# Substitutions in a minibinder against CysL

The target was the HTH-type transcriptional regulator CysL from Flavobacteriales.

Target sequence: MAALNESFKGSIRLGASTTVAQYVLPKHLALFKKKFPEIQSELKDGNTEHIENLLAESKIDLGIVEGQSKRQNIKYIPFTKDEIVLCTGINNPTIKKTEITLSELQKLPLVIREQGSGSLEVIVSALKNVNVKFSHLNIEMILESSKSIKSYLLHSNAFAFLSVHSIFKELKNNELKIIDIKDLSIERYFYFIIQQGGSNHLKELFLKFMNRDNFKL

Starting binder sequence: SEVQEAYNELLNIVQYATKMLGINFNPEDAFDELEIDEENPTYEDYRRYFEEVKRRAVKHAEEQGQEELVREIREAYEKAIEKLDEVYS

The predicted pose of the binder on its target:
Amino acid sequence: MAALNESFKGSIRLGASTTVAQYVLPKHLALFKKKFPEIQSELKDGNTEHIENLLAESKIDLGIVEGQSKRQNIKYIPFTKDEIVLCTGINNPTIKKTEITLSELQKLPLVIREQGSGSLEVIVSALKNVNVKFSHLNIEMILESSKSIKSYLLHSNAFAFLSVHSIFKELKNNELKIIDIKDLSIERYFYFIIQQGGSNHLKELFLKFMNRDNFKL
Amino acid sequence: SEVQEAYNELLNIVQYATKMLGINFNPEDAFDELEIDEENPTYEDYRRYFEEVKRRAVKHAEEQGQEELVREIREAYEKAIEKLDEVYS
Repeated sequence: MAALNESFKGSIRLGASTTVAQYVLPKHLALFKKKFPEIQSELKDGNTEHIENLLAESKIDLGIVEGQSKRQNIKYIPFTKDEIVLCTGINNPTIKKTEITLSELQKLPLVIREQGSGSLEVIVSALKNVNVKFSHLNIEMILESSKSIKSYLLHSNAFAFLSVHSIFKELKNNELKIIDIKDLSIERYFYFIIQQGGSNHLKELFLKFMNRDNFKL
Repeated sequence: SEVQEAYNELLNIVQYATKMLGINFNPEDAFDELEIDEENPTYEDYRRYFEEVKRRAVKHAEEQGQEELVREIREAYEKAIEKLDEVYS
């Protein structure tokens, strides 16, 4: 018991969906490494389906993803809340107000993520719940990363749904703006995923560490 | 306008904060409650507005123990005031 903290050694293999891997997890990994300097970590990223497959194949010890596909033999543990927001370039003249209706949304030129994207699945489901068919949206472009979508928004009059975590820098730098949608809020959780019956004791240490850090939000 | 440009970063960070906190805070409510004449606002009107928006957003972030978010809101407010001062210098 007395030697548990800084005596931890070994390696842990992490996987995360693209948004989590790029915009959420790296700060926590840096703090984790500072606290446990003798633990080696690696992080693989990919879409949610890919990360779930890596976990099922025991190629990672722990994953962090958006959503809860309820795959057999995977345990899903809530980590933190996320909101997917409509955003556009700060200079886009198409919408000058901070809130629009669902009818106005359907007329906007949109950029979306690829099939297999956890973010796209959540967006499609949320729209269906307010009786907006995805096929009725005006899809201008499909891009496979939040980074490329943001760059596209800065050089066009398009709109995109992005995780609020992914656009903090652009909001701070006054490059993008958020447009609220009346009667629509697209909320989700990020989940830790672990294989039931798997055993790398460092995953429990990592989960405990993340719960303390997440305590503040 | 130049005042809007001074405010844009604060507005963006406050909107970010409302999403991170899961709250319904509209900064325009503060503008309306201060009874500022939109046609002829003064420097003091805008200064009061920026400060009230910051105060409400900070209060919400403090209630949820979000220290980093409090710091980001205050930083955005200070930048907004500096730019506002430049506009009226």

All structures and binding effects were computed, and experiments would be needed to confirm them.

## 1. E28Y and E67D

Binder residues E28 (helix 2) and E67 (helix 4) only grazed target T98 and K216, respectively. The mutant was a weaker predicted binder than the starting design, which remained the baseline. Y28 still grazed T98, and D67 made no lasting contact. These small differences did not explain the loss.

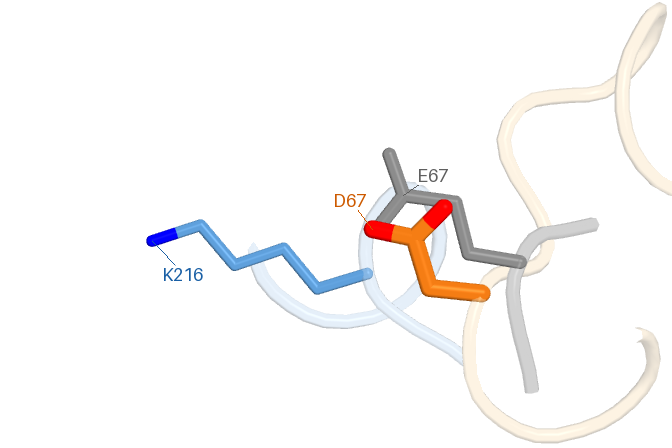
E67D near target K216, with the old side chain gray, the new one orange and the target blue. The close-ups each come from a single predicted structure, whose polar contacts are dashed; only those that persist from model to model count as bonds in the text.

## 2. G65Y and E72R

Binder loop residue G65 brushed target K216, while E72 in helix 4 lay against target F168 and formed a salt bridge with K172. Predicted binding showed a large loss relative to the baseline. The mutant could not be placed reliably on the target. Arginine may have repelled K172, although the loop substitution could also have contributed.

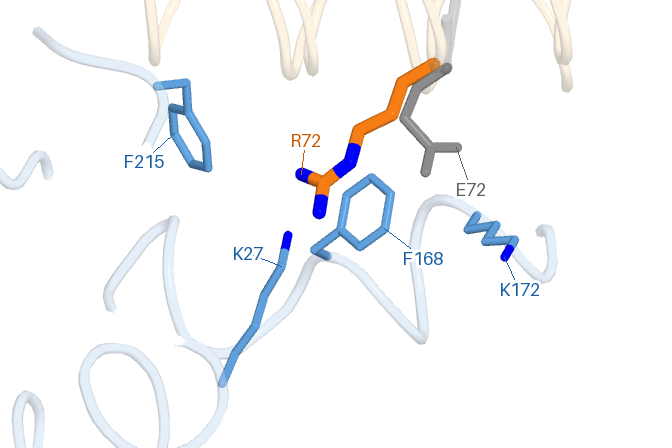
E72R with target K27, F168, K172 and F215.

## 3. L11H and E35G

Neither L11 in binder helix 1 nor the loop residue E35 had a stable target contact. In a word, the prediction was better, and this mutant became the baseline. H11 rested against target T98, while G35 stayed unengaged. Binder N8 also gained packing with target I90, and binder E9 a hydrogen bond to target N174. Helix 1 may have seated more closely, but neither substitution could be credited alone.

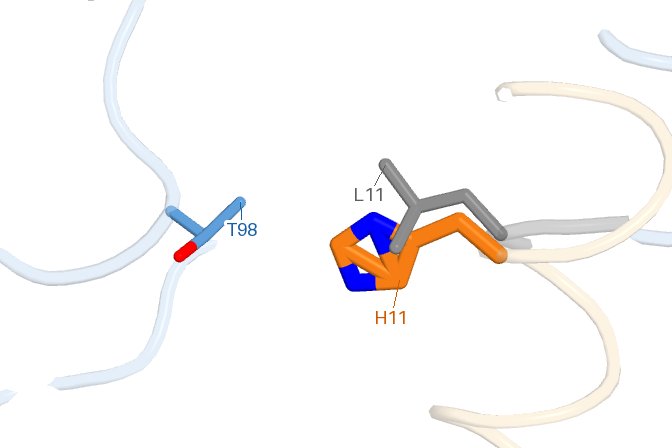
L11H with target T98.

## 4. N12Y and E72M

Binder N12 in helix 1 touched target L171 and hydrogen-bonded to N174 and the backbone of L171 and L176. Binder E72 engaged target F168 and K172. The mutant was predicted to bind far more loosely. No dependable arrangement of the complex emerged, plausibly because tyrosine could not reproduce the small amide's bonds and methionine could not form a salt bridge.

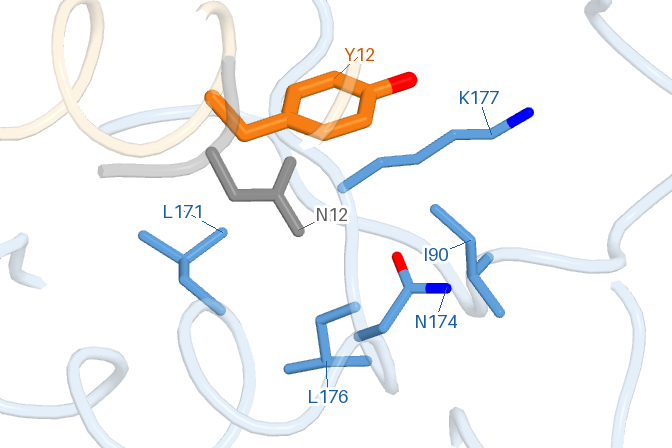
N12Y with target I90, L171, N174, L176 and K177.

## 5. Q15K and K19Q

In binder helix 1, Q15 lay against target I178 and hydrogen-bonded to its backbone and to D180. Binder K19 packed against target E83, V85 and V164, forming salt bridges with E83 and D180. The substitutions were expected to weaken the complex greatly. The binder's placement became uncertain. A lysine at position 15 apparently could not make up for removing the original amide and charge.

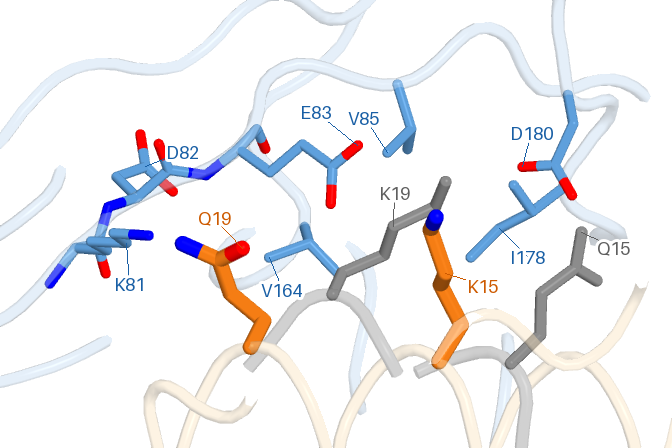
K19Q and Q15K with target K81, D82, E83, V85, V164, I178 and D180.

## 6. K19R and E68K

Binder K19 paired with target E83 and D180, and E68 in helix 4 with target K27. These substitutions were expected to weaken binding. R19 kept the lysine's contacts, whereas K68 lost the salt bridge and, along with binder M20, settled against target L217. Binder N8 and H11 lost their packing. Charge reversal near K27 was a likely cause, though a cost from arginine could not be excluded.

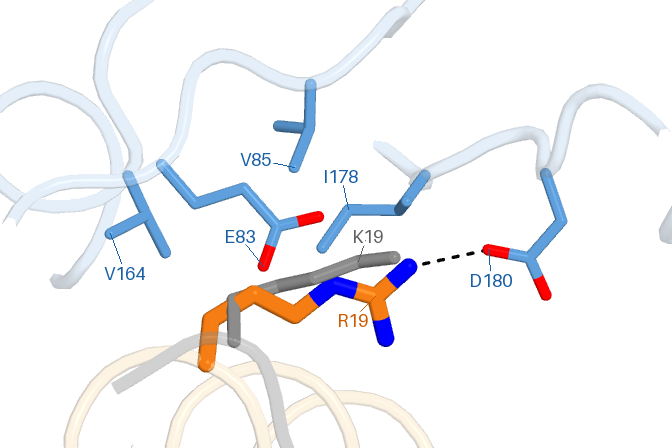
K19R with target E83, V85, V164, I178 and D180.

## 7. E9H and N40E

Binder E9 hydrogen-bonded to target N174, and loop residue N40 had no consistent partner. The mutant's predicted binding was comparable to that of the baseline, which was kept. H9 preserved the bond and E40 remained free, although binder N8 lost contact with target I90. Position 9 appeared not to need a negative charge.

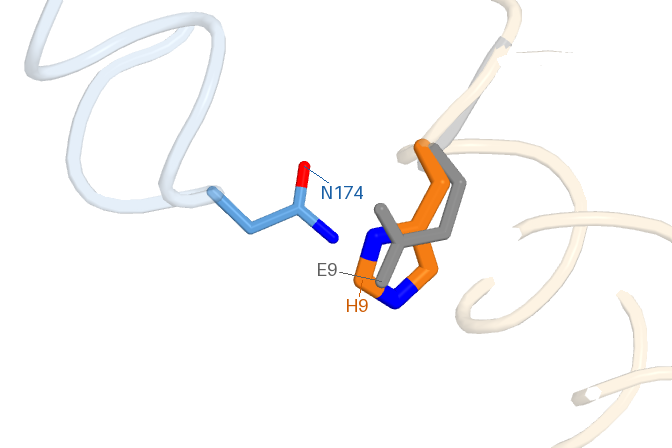
E9H with target N174.

## 8. H11L, K19H, E38G and E72M

Binder H11 touched target T98, and loop residue E38 was unengaged. Binder K19 and E72 held their salt bridges to target E83, D180 and K172. The computed result was a large loss of binding. H19 packed at the same site and hydrogen-bonded to both acids, M72 kept only target F168, L11 grazed T98, and G38 stayed free. Among other shifts, binder E9 and N12 each lost a hydrogen bond. Neutral contacts probably replaced the salt bridges poorly.

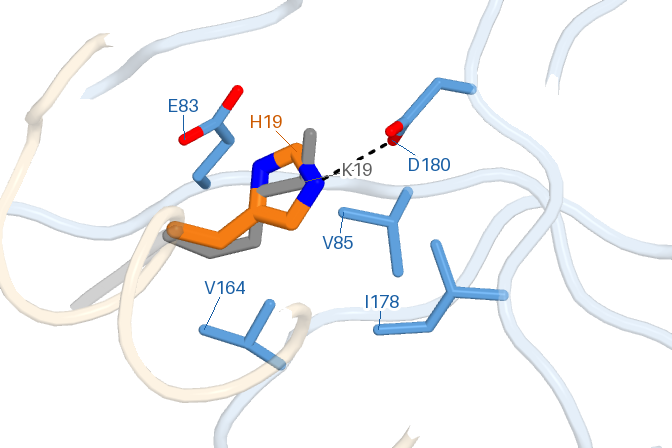
K19H with target E83, V85, V164, I178 and D180.

## 9. N8F and L21I

In binder helix 1, N8 rested on target I90 and L21 had no stable contact. The predicted effect was neutral, and the baseline stood. F8 packed against target K97, T98, K177 and I179, while I21 stayed off the interface. These and neighboring gains may have been offset as binder N12 lost hydrogen bonds to target L171 and N174, and binder Q15 lost packing with target I178.

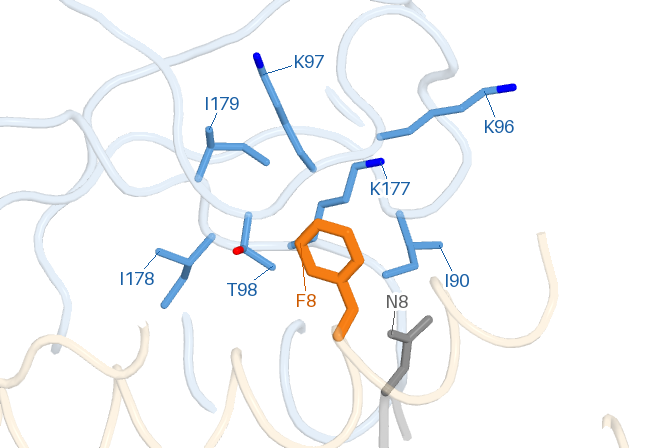
N8F with target I90, K96, K97, T98, K177, I178 and I179.

## 10. N12Q and E28G

Binder N12 bonded to target L171, N174 and L176, while binder E28 skimmed target T98. The modelled mutant bound far more loosely. Q12 turned to target K177 and the I178 backbone, G28 had no lasting contact, and binder N8 left target I90. The longer amide probably did not fit the original bonding geometry, though glycine may also have destabilized helix 2.

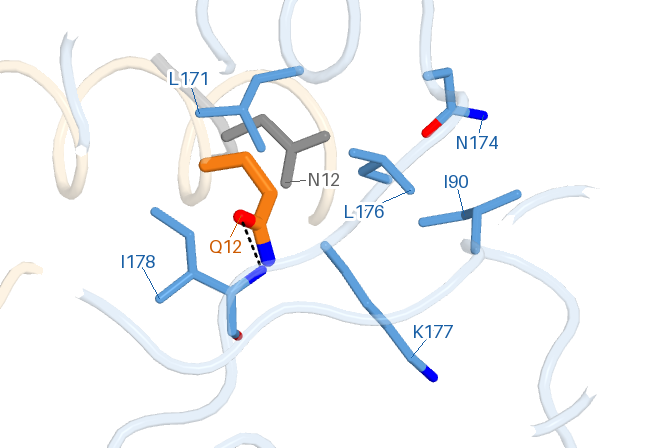
N12Q with target I90, L171, N174, L176, K177 and I178.

## 11. H11T, K19E, G65K and Q66W

Binder H11 touched target T98, and K19 bridged target E83 and D180. In the binder loop, G65 was unengaged and Q66 lay against target L217. The set was expected to weaken the complex severely. It yielded no trustworthy bound structure. Glutamate facing two acids was a plausible cause, but its effect was not isolated.

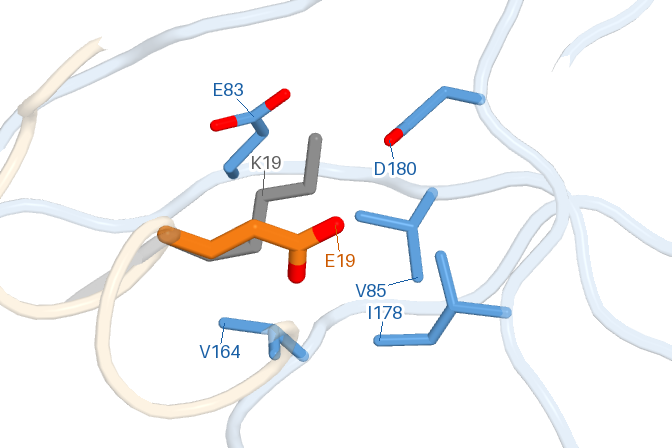
K19E, overlaid on the baseline's pose, with target E83, V85, V164, I178 and D180.

## 12. Q15Y and G65A

Binder Q15 hydrogen-bonded to target D180 and the I178 backbone, while G65 lacked a stable partner. Binding was expected to fall sharply. Y15 packed against target T98, I178 and D180 without either bond, and A65 brushed target K216. Binder E9 also lost its bond to target N174. Aromatic bulk seemed a poor exchange for glutamine's polar contacts.

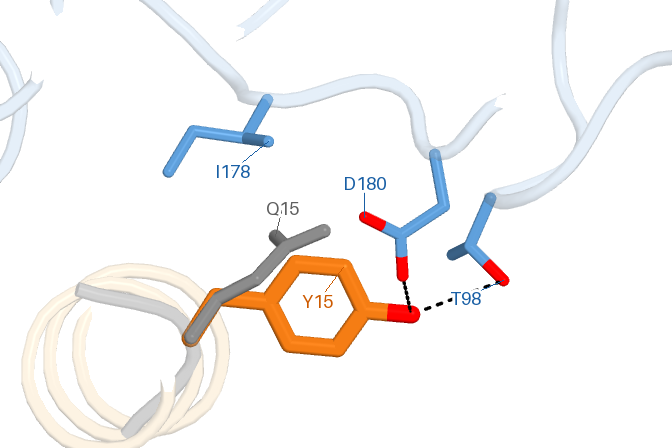
Q15Y with target T98, I178 and D180.

## 13. N8Y and E9Q

Binder N8 touched target I90, and E9 bonded to target N174. The mutant was a stronger predicted binder and became the baseline. Y8 spanned target I90 and K177, while Q9 only grazed target K172 and N174. Binder E5 gained a backbone hydrogen bond to N174, and H11 left target T98. Unlike the earlier phenylalanine mutant, this one added packing while preserving binder N12's bonds, which may explain the gain.

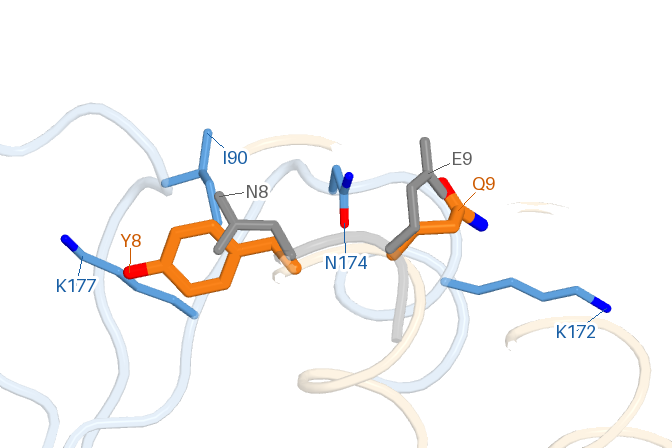
N8Y and E9Q with target I90, K172, N174 and K177.

## 14. L69F and E72D

In binder helix 4, L69 had no lasting contact and E72 engaged target F168 and K172. Predicted binding dropped far below the baseline. D72 scarcely reached F168 and lost the salt bridge, while F69 brushed target L217. Helix 1 gained packing with target T98 but lost the bond from binder E5. Aspartate was probably too short, despite having the same charge.

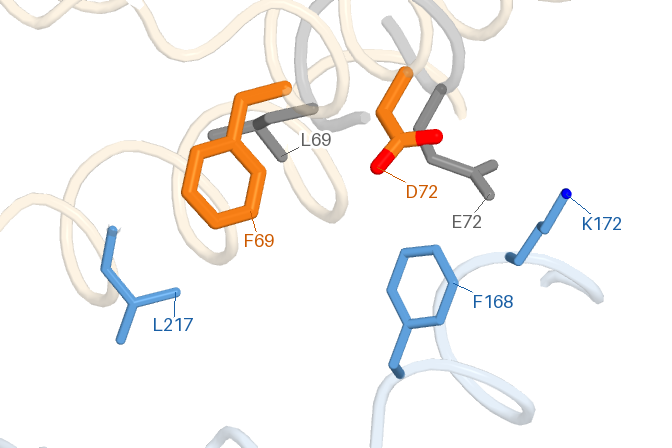
E72D and L69F with target F168, K172 and L217.

## 15. N12G, Q15R, Y16K and K19M

Binder Y16 sat against the hydrophobic target residues V164, F168 and L171. Around it, N12 bonded to target L171, N174 and L176, Q15 touched target I178, and K19 bridged target E83 and D180. The prediction was far worse. No credible binding position was found, likely because hydrogen bonds, aromatic packing and salt bridges were removed together.

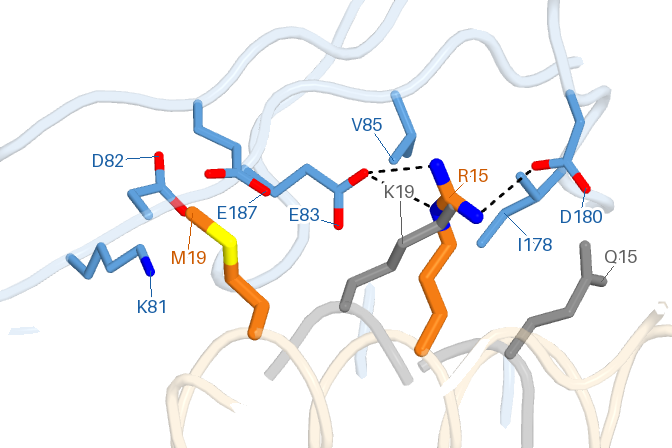
K19M and Q15R with target K81, D82, E83, V85, I178, D180 and E187.

## 16. E5Y, Y7F, H11I and N26K

Binder E5 made a backbone hydrogen bond to target N174, and Y7 grazed target T98. Binder H11 and loop residue N26 were unengaged. The mutant was predicted to bind more tightly and became the baseline. Y5 kept the bond and added packing against N174, F7 settled onto T98, and I11 touched it lightly. K26 formed a salt bridge with target E99, although binder E28 also came near that acid. The added packing and charge pair probably outweighed this repulsion, but their shares were unresolved.

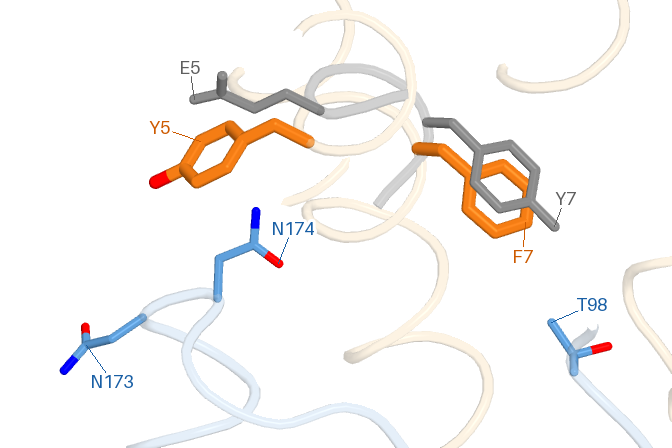
E5Y and Y7F with target T98, N173 and N174.

## Resulting design and target preferences

Mutant 16 was the best design, with far stronger predicted binding than the start and a confidently modelled interface. Relative to the start, it carried E5Y, Y7F, N8Y, E9Q, L11I, N26K and E35G.

Final binder sequence: SEVQYAFYQLINIVQYATKMLGINFKPEDAFDELGIDEENPTYEDYRRYFEEVKRRAVKHAEEQGQEELVREIREAYEKAIEKLDEVYS

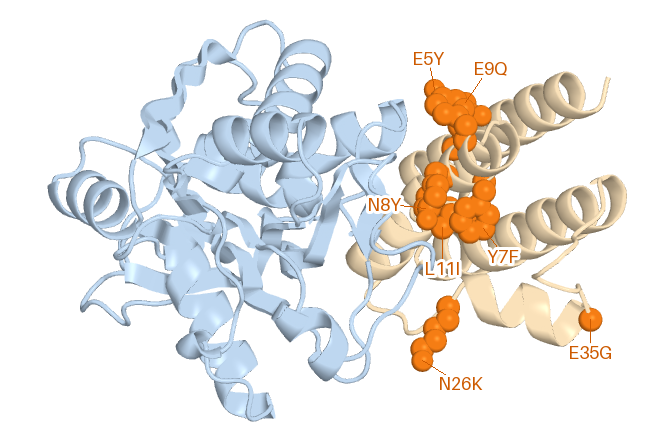
The final complex, with the target pale blue, the binder pale orange and side chains that differ from the start as orange spheres.

The predictions favored preserving the center of binder helix 1: a short amide at 12 for the target's L171 and L176 backbone, glutamine at 15 for I178 and D180, an aromatic ring at 16 for the hydrophobic patch around F168, and lysine at 19 for E83 and D180. In helix 4, they favored glutamates at 68 and 72, facing target K27 and K172. Binder E75 also paired with K172 but was never varied.

Predicted gains came at the edges, in mutants with aromatic residues at binder positions 5, 7 and 8 and a lysine at 26. Because substitutions were always combined, these individual preferences remained inferences. The predictions argued against removing or reversing the paired charges, shortening the acid at 72, or enlarging the residues at 12 and 15.